The starting design is a nanobody directed at a VapC family toxin from a type II toxin-antitoxin system of Sphaerotilaceae. It lies against the target side-on, using framework residues as well as its three binding loops, the CDRs.

Target sequence: MNVLTLDASAAAAWLLPDEASDAADLLYQQVLGQQTRLQAPGLWSWEVGNLLRMAARRGRLSDADCTQAIAQLGRAQVQLEGPPDEARMQTTLTLARQAVLTYYDASYLEQALRTGTGLATKDSALRQAALRAGVPCIPL

Starting nanobody: EVQLVESGGGLVQAGGSLRLSCAASGSIGSILNMGWYRQAPGKQRVVVASIFSGGLIIYSNSVKGRFTISRDNAKNTVYLQMNSLKPEDTAVYYCWLVDENDNQYWGQGTQVTVSS

Modelled complex:
């Protein structure tokens, strides 16, 4: 069983037609087939919700498309972590500074490092930071 | 050319200890970060411990409290002290490092086998 940490940009590849890719589709099929489990900080759900809202405001998705996108995300059964305690916040803040990331992006990298997983992201800064931290990134 | 050479692996009973070391040789630039991966048979490689140039150390939950990573910058060497070993720690352990120019280096791996 493969476990990957997922950020919102990786989910966008499933939800937004203009961001689709064969690699993202393969990942989704591996998740549905239970070959791969996905996890994320609780922050992920808020980022994805905002992504859908902004896509709708910009005319990239209809309201019906957003409803279907939420159902599609539900099928992936992303395991969400609860809020960090003080120690995890301190580690994440230090990691953000040393890896030159936003705190939000560092939260994904911190979870991948702490749980020993790879990372699924299309964000170039996060991918570069993962490379420098020895965290494997899957193609998307 | 830069080479990373791991040593210290072997067979140990559960509850035992091993110390891995990894020395970088050759013409290497300033080292940014270093760490250890492991790969069990039929499984994906996973990060177990990382040490950053700024001093931050992050352990995976599977090893935290049992393993200690350290580095000796004068020798370009990273160590992994592994205590309270369990059968699930059985894997090939690889060191890695990345330099300031984003060149990545990986060792050949050293086998750690923990018998119950």
């Amino acid at each position: 069983m493969n476990v990957l940490t997922l950020d919102a940009s990786a989910a966008a590849a499933w939800l937004l037609p203009d961001e689709a890719s064969d690699a993202a589709d393969l990942l989704y099929q591996q998740v549905l087939g239970q070959q791969t489990r996905l996890q994320a900080p609780g922050l992920w759900s808020w980022e994805v919700g905002n992504l859908l809202r902004m896509a709708a405001r910009r005319g990239r998705l209809s309201d019906a498309d957003c409803t279907q996108a939420i159902a599609q995300l539900g099928r992936a059964q992303v395991q969400l972590e609860g809020p960090p305690d003080e120690a995890r916040m301190q580690t994440t803040l230090t990691l953000a500074r040393q890896a030159v990331l936003t705190y939000y992006d560092a939260s994904y990298l911190e979870q991948a490092l702490r749980t020993g997983t790879g990372l699924a992201t299309k964000d170039s800064a996060l991918r570069q930071a993962a490379l420098r931290a020895g965290v494997p990134c899957i193609p998307l | 050319e830069v080479q990373l050479v791991e040593s210290g692996g072997g067979l140990v009973q559960a509850g035992g200890s091993l110390r891995l070391s990894c020395a970088a040789s050759g013409s290497i630039g300033s080292i940014l970060n270093m760490g250890w991966y492991r790969q069990a048979p039929g499984k994906q490689r996973v990060v177990v411990a990382s040490i950053f140039s700024g001093g931050l150390i992050i352990y995976s939950n599977s090893v935290k409290g049992r393993f200690t990573i350290s580095r000796d910058n004068a020798k370009n060497t990273v160590y992994l002290q592994m205590n309270s070993l369990k059968p699930e720690d059985t894997a090939v352990y690889y060191c890695w490092l990345v330099d300031e120019n984003d060149n990545q280096y990986w060792g050949q791996g050293t086998q750690v086998t923990v018998s119950s």

Residues are numbered sequentially along each chain, not by an antibody convention. In CDR2, Phe52, Leu56 and Ile58 cover a largely nonpolar helical surface around target Leu95 and Leu113. Binder Asn33, Ser50 and Tyr37 hydrogen-bond to the backbone of target Arg132, Ala133 and Gly134, respectively. From CDR3, Trp96 lies along that same stretch and Asp102 forms a salt bridge with target Arg132. All structures and changes in binding described here are computed, and none has been checked by experiment.

Each mutant is built on, and compared with, the best design so far, called the template.

## Mutant 1: G55I

Gly55 in CDR2 only grazes target Gln98. Its replacement by isoleucine is predicted to be severely damaging. Ile55 makes no better contact, and although binder Val47 reaches target Leu113, binder Ser50 loses its hydrogen bond to target Ala133. The loop may need a backbone shape that is easy for glycine but difficult for a branched residue.

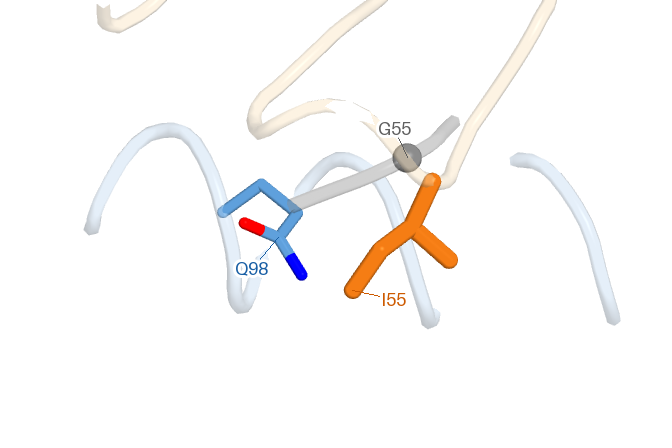
G55I beside target Gln98, with the old residue in gray, the new one in orange and the target in blue. These views use one predicted model apiece and draw its polar contacts as dashes; the text follows the consensus of the predictions, so the two can differ.

## Mutant 2: Q104L

Gln104 in CDR3 rests against target Leu131. The leucine mutant is predicted to bind more tightly and becomes the template. Leu104 actually touches Leu131 less, while binder Val47 gains contact with target Gly116 and binder Tyr37 lets go of target Gly134. These shifts do not readily explain the gain.

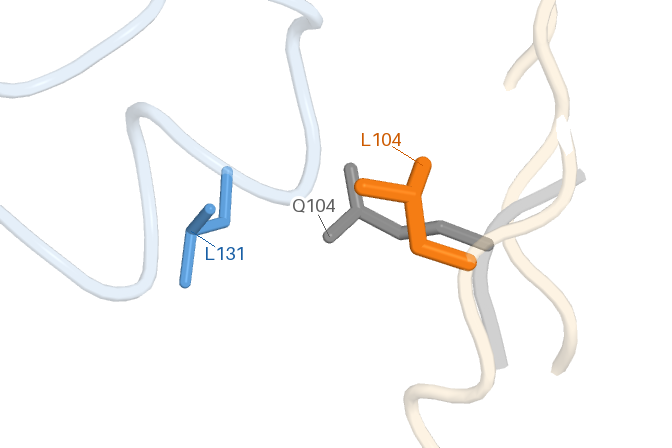
Q104L beside target Leu131.

## Mutant 3: F52G/L56I

In CDR2, Phe52 lies against target Leu95 and Ala133, and Leu56 against target Thr94 and Leu95. The pair comes out far behind in the prediction, and the nanobody cannot be placed reliably. Removing the aromatic ring plausibly hollows out the nonpolar interface, though the altered branching at position 56 may contribute.

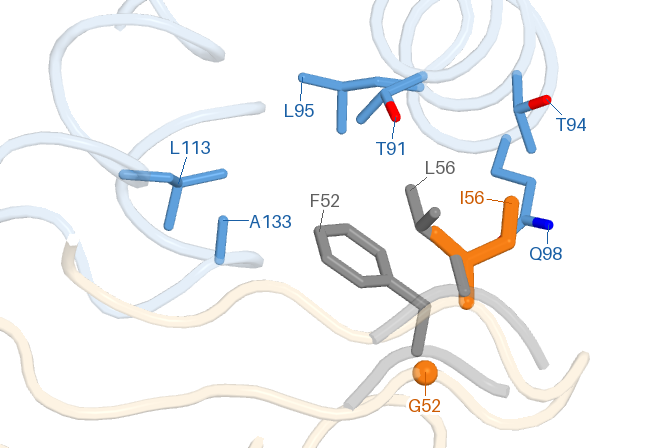
F52G/L56I laid onto the template's pose, near target Thr94, Leu95, Leu113 and Ala133.

## Mutant 4: D102E

Binder Asp102 hydrogen-bonds to target Gln128 and pairs with the charge of target Arg132. Glutamate is predicted to weaken binding. It keeps the salt bridge and lies against the arginine, but the bond to Gln128 disappears. Since the charge is unchanged, the shorter acid probably fits the spacing better.

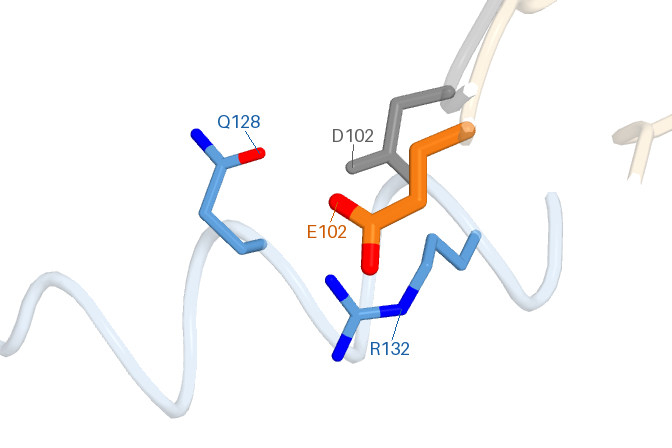
D102E with target Gln128 and Arg132.

## Mutant 5: I58F/Y59W

Binder Ile58 nestles among target Thr91, Leu95 and Leu113, while its neighbour Tyr59 skims target Leu113 and Arg114. This mutant scores far below the template, and no dependable binding arrangement emerges. The larger rings may crowd the target helices, but either replacement could be responsible.

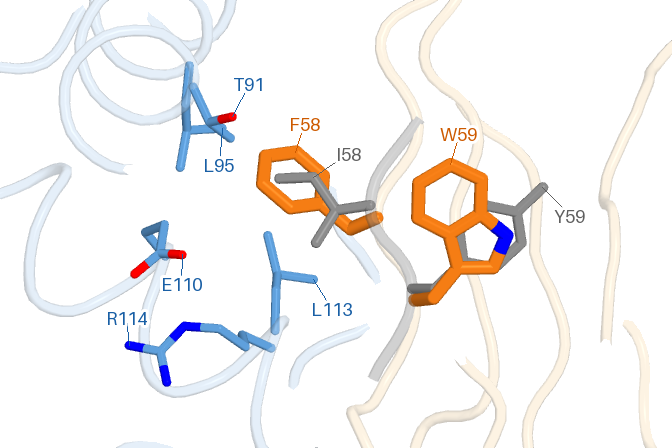
I58F/Y59W with target Thr91, Leu95, Glu110, Leu113 and Arg114.

## Mutant 6: L32V

Leu32 in CDR1 makes only marginal contact with target Arg132. With valine, the nanobody is predicted to bind more weakly. Val32 has no persistent partner, binder Val47 shifts from target Gly116 to Gly134, and binder Asp102 loses its bond to target Gln128. The effect may be indirect, perhaps because branching next to the backbone alters CDR1.

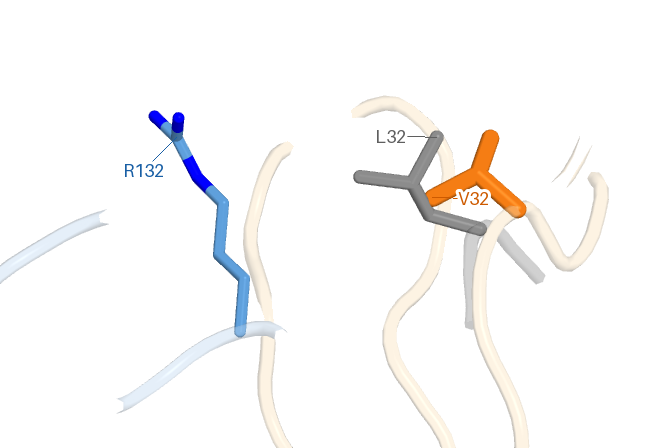
L32V near target Arg132.

## Mutant 7: W96N/D102W

Binder Trp96 spans target Arg132 to Gly134, and binder Asp102 engages target Gln128 and Arg132. Replacing both is predicted to be highly damaging. The model finds no convincing pose. A broad packing surface and a complementary charge vanish together, and a tryptophan elsewhere in the loop apparently cannot compensate.

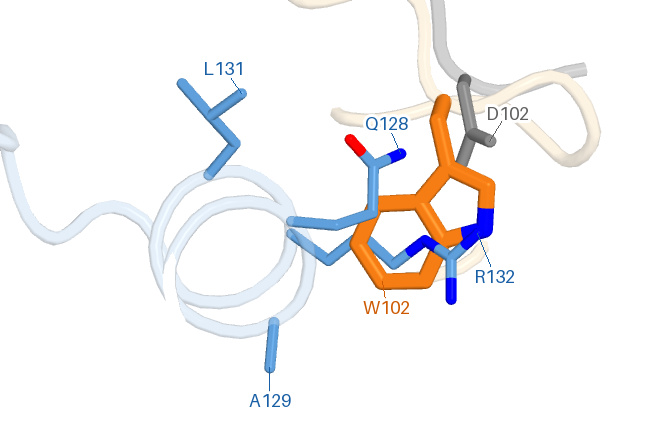
D102W laid onto the template's pose, near target Gln128, Ala129, Leu131 and Arg132.

## Mutant 8: G54N/L56F

The backbone of binder Gly54 hydrogen-bonds to target Gln98, and binder Leu56 covers target Thr94 and Leu95. The pair is predicted to be tolerated, with essentially no change, and is not carried forward. Asn54 also bonds to target Gln98, which binder Phe56 and Phe52 now touch. Lost packing at target Gly116, Ala133 and Val135 may offset those gains.

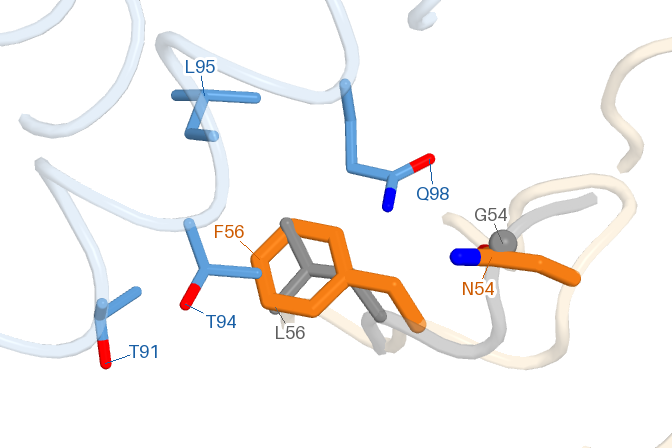
G54N/L56F with target Thr91, Thr94, Leu95 and Gln98.

## Mutant 9: W96Y/V98E

In CDR3, Trp96 and Val98 both press against target Arg132, with the tryptophan extending over target Ala133 and Gly134. The mutant is predicted to bind far more weakly, and its position on the target is uncertain. An acid near arginine looks attractive, but the smaller ring, the loss of valine's nonpolar surface, or both may cost more than it offers.

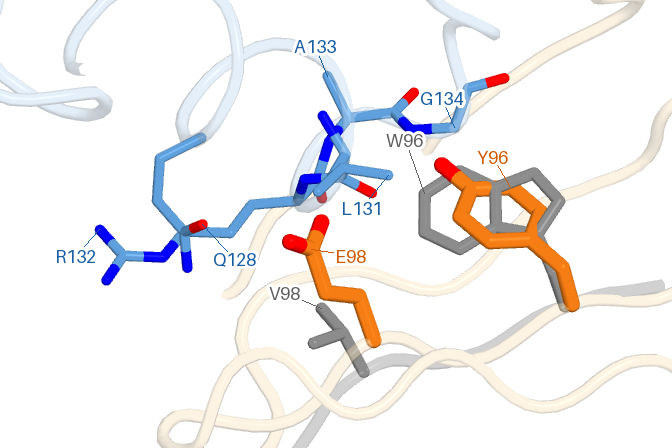
W96Y/V98E laid onto the template's pose, near target Arg132, Ala133 and Gly134.

## Mutant 10: N33Q/I58T

Binder Asn33 hydrogen-bonds to the backbone of target Arg132, and binder Ile58 contacts target Thr91, Leu95 and Leu113. In the prediction this combination falls far behind, with no trustworthy pose. Glutamine may overreach the backbone, and threonine brings a hydroxyl to a leucine-rich surface. Their effects cannot be separated.

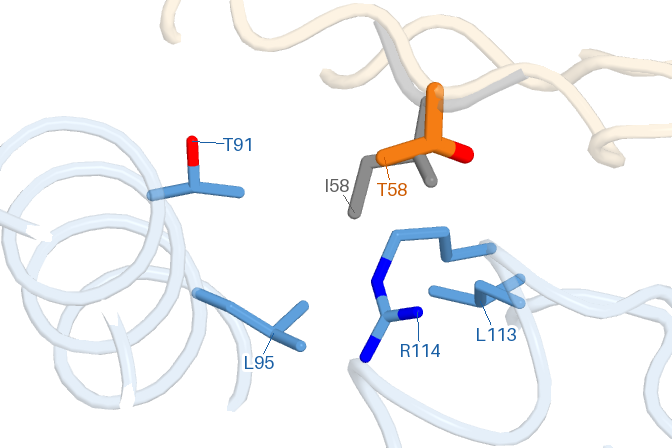
I58T with target Thr91, Leu95, Leu113 and Arg114.

## Mutant 11: L32N/M34S

In CDR1, Leu32 brushes target Arg132, and Met34 has no lasting contact with the target. Together the replacements are predicted to strengthen binding, and they join Q104L in the template. Neither new residue holds the target steadily. Binder Asp102 now lies against target Arg132 but loses its bond to target Gln128, and binder Gln44 loses its bond to target Asn2. A change in how CDR1 sits is possible, though the contacts leave the cause open.

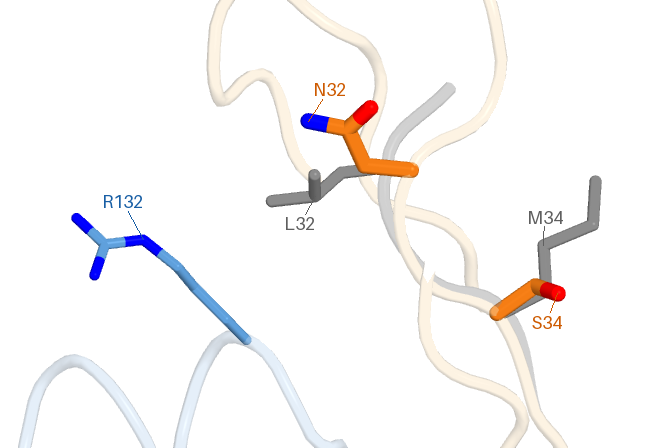
L32N/M34S with target Arg132.

## Mutant 12: S53P/N101D

Neither Ser53 in CDR2 nor Asn101 in CDR3 consistently touches the target. The double replacement scores far below the new template. Pro53 grazes target Gln98 and Asp101 finds no steady partner. Among other shifts, hydrogen bonds from binder Ser50 to target Ala133 and from binder Val47 to target Gly116 disappear, suggesting that the nanobody is seated less well.

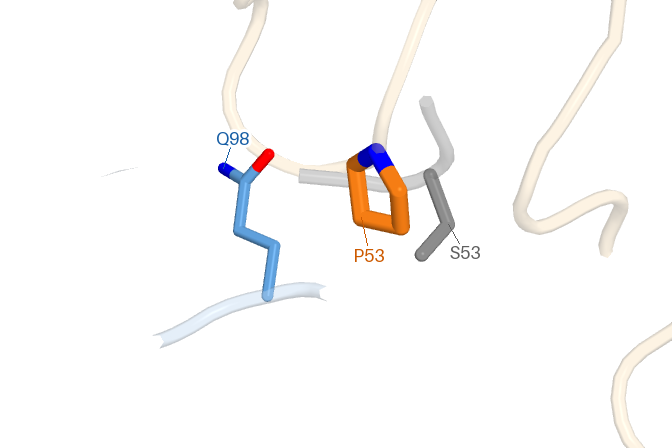
S53P, from S53P/N101D, near target Gln98.

## Mutant 13: S53P

Binder Ser53, which lacks a regular target partner, is now replaced alone. Proline is predicted to weaken binding, though less than the preceding pair, implying that N101D adds harm there. The Pro53 backbone bonds to target Gln98, but binder Gly54 loses its own bond to that residue, and binder Val47 loses its bond to target Gly116. Proline may reshape CDR2 unfavorably in this template.

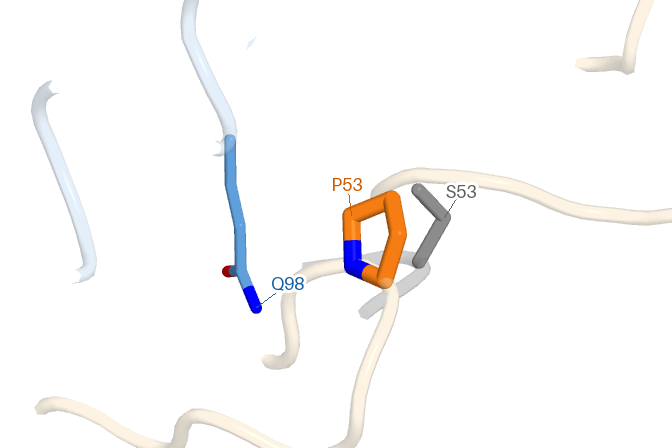
S53P alone, near target Gln98.

## Mutant 14: S50Y/Y59L

Binder Ser50 hydrogen-bonds to the backbone of target Ala133, while binder Tyr59 lightly touches target Leu113 and Arg114. A large loss of binding is predicted, and the complex has no well-defined arrangement. Tyrosine probably cannot fit where serine approaches the target so closely, although Y59L may share the blame.

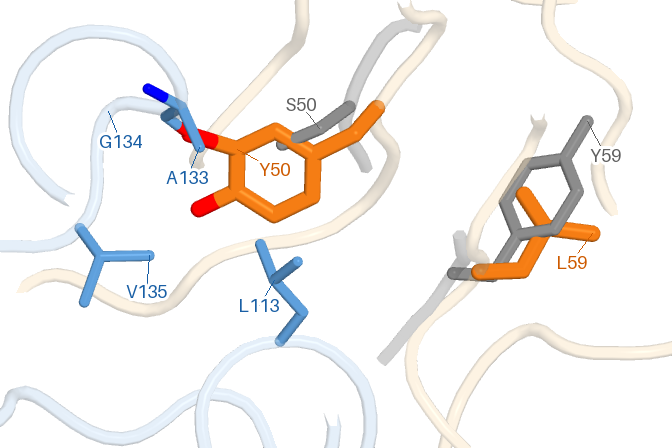
S50Y/Y59L with target Leu113, Ala133, Gly134 and Val135.

## Mutant 15: Y59R/D102V

Binder Tyr59 sits at the fringe of target Leu113 and Arg114, and binder Asp102 makes the salt bridge to target Arg132. This mutant comes out far behind in the prediction. Val102 still touches the arginine but cannot pair with its charge, Arg59 stays peripheral, and binder Gly54 loses its bond to target Gln98. The missing salt bridge is a likely cause, possibly compounded by positive charge near target Arg114.

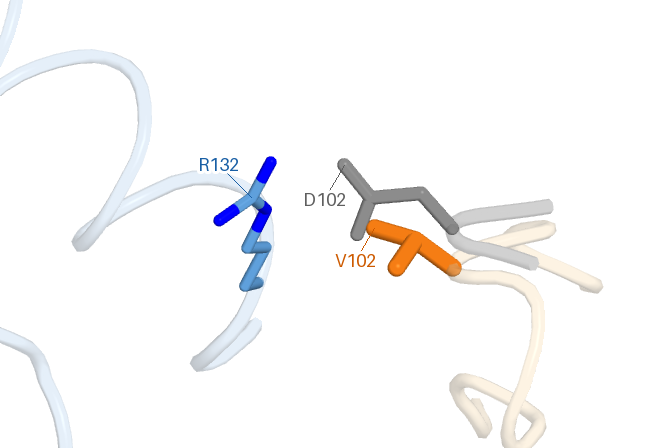
D102V beside target Arg132.

## Mutant 16: S50R/D102S

Binder Ser50 bonds to target Ala133, and binder Asp102 pairs with target Arg132. These replacements are predicted to weaken binding greatly, leaving no reliable pose to inspect. A bulky cation in the serine's small space and the loss of the acid could each disrupt binding near the target arginine.

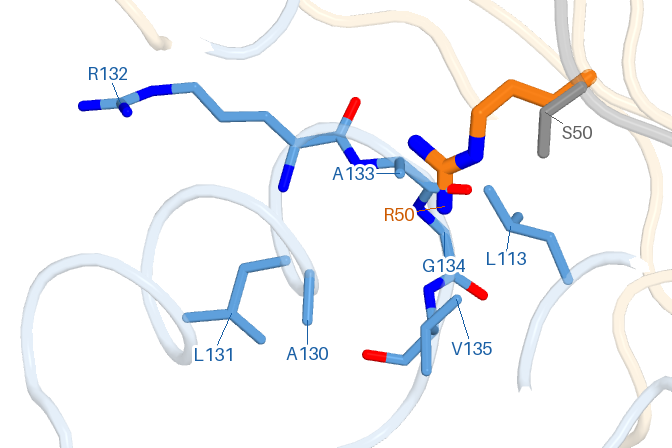
S50R laid onto the template's pose, near target Leu113 and Ala130 through Val135.

## Mutant 17: N33E/W96L

Binder Asn33 bonds to the backbone of target Arg132, at the start of the stretch covered by binder Trp96. The mutant scores far below the template and cannot be positioned with confidence. Glutamate cannot donate a hydrogen bond as asparagine does, and leucine offers less surface than tryptophan, so either loss might account for the result.

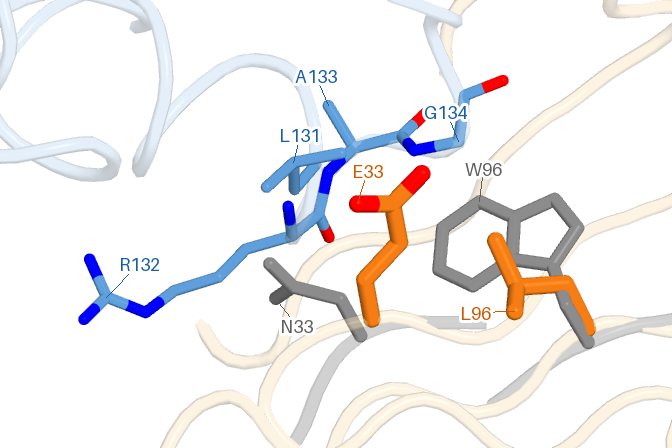
N33E/W96L laid onto the template's pose, near target Leu131 through Gly134.

## Mutant 18: S53P/L104K

Binder Ser53 has no stable target contact, and binder Leu104 only just reaches target Leu131. The combination is predicted to be advantageous and becomes the template. Pro53 brushes target Gln98, while Lys104 has no steady partner. Binder Asn33 trades its hydrogen bond for packing against target Arg132, and binder Val46 takes over from Val47 at target Gly116.

Because proline alone is unfavorable in the same background, lysine appears to supply the benefit, at least alongside proline. It may suit an exposed position, but no direct contact explains the gain.

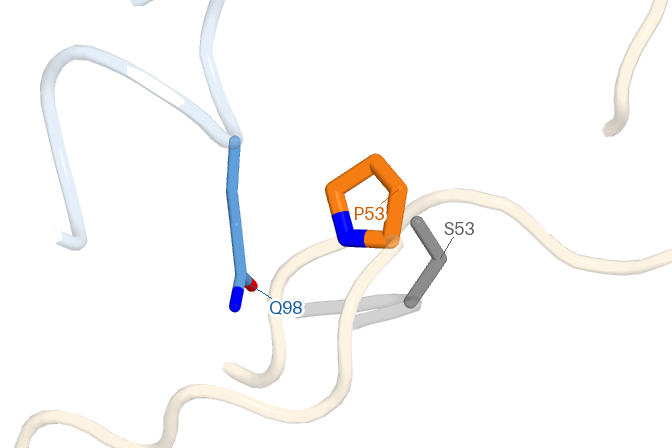
S53P, from S53P/L104K, near target Gln98.

## The resulting design

Mutant 18 is the best design overall. It carries L32N/M34S/S53P/Q104K relative to the start and is predicted to bind far more tightly, with a confidently modelled interface.

Final nanobody: EVQLVESGGGLVQAGGSLRLSCAASGSIGSINNSGWYRQAPGKQRVVVASIFPGGLIIYSNSVKGRFTISRDNAKNTVYLQMNSLKPEDTAVYYCWLVDENDNKYWGQGTQVTVSS

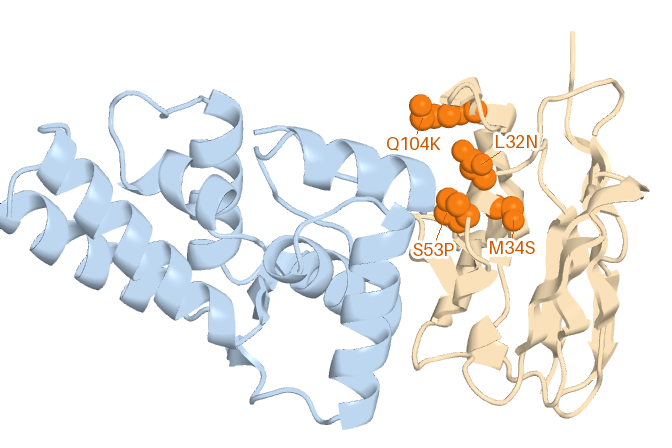
The final complex, with the target in pale blue, the binder in pale orange and side chains that differ from the start as orange spheres.

The predictions favor a binder that covers the target's Leu95 and Leu113 surface with nonpolar side chains, here Phe52, Leu56 and Ile58. Beside them, the binder backbone at positions 54 to 56 hydrogen-bonds to target Gln98, with glycine preferred over isoleucine at 55. Framework residues Arg45, Val46, Val47 and Asn61 extend the interface.

Around target Arg132 to Gly134, the favored binder residues are a short amide at 33, a small hydroxyl at 50, a broad aromatic ring at 96, a compact nonpolar group at 98 and aspartate at 102. Except for aspartate's advantage over glutamate, these preferences rest on paired replacements and are less certain individually.

The predictions argue against shrinking the central aromatics, adding bulk at binder positions 50 or 58, or removing the acid that faces target Arg132. The computed gains come instead from the binder's periphery, with small polar residues at 32 and 34 together and lysine at 104 alongside proline at 53. Such replacements are best judged in combination, since one that is unfavorable alone can belong to a design predicted to bind more tightly.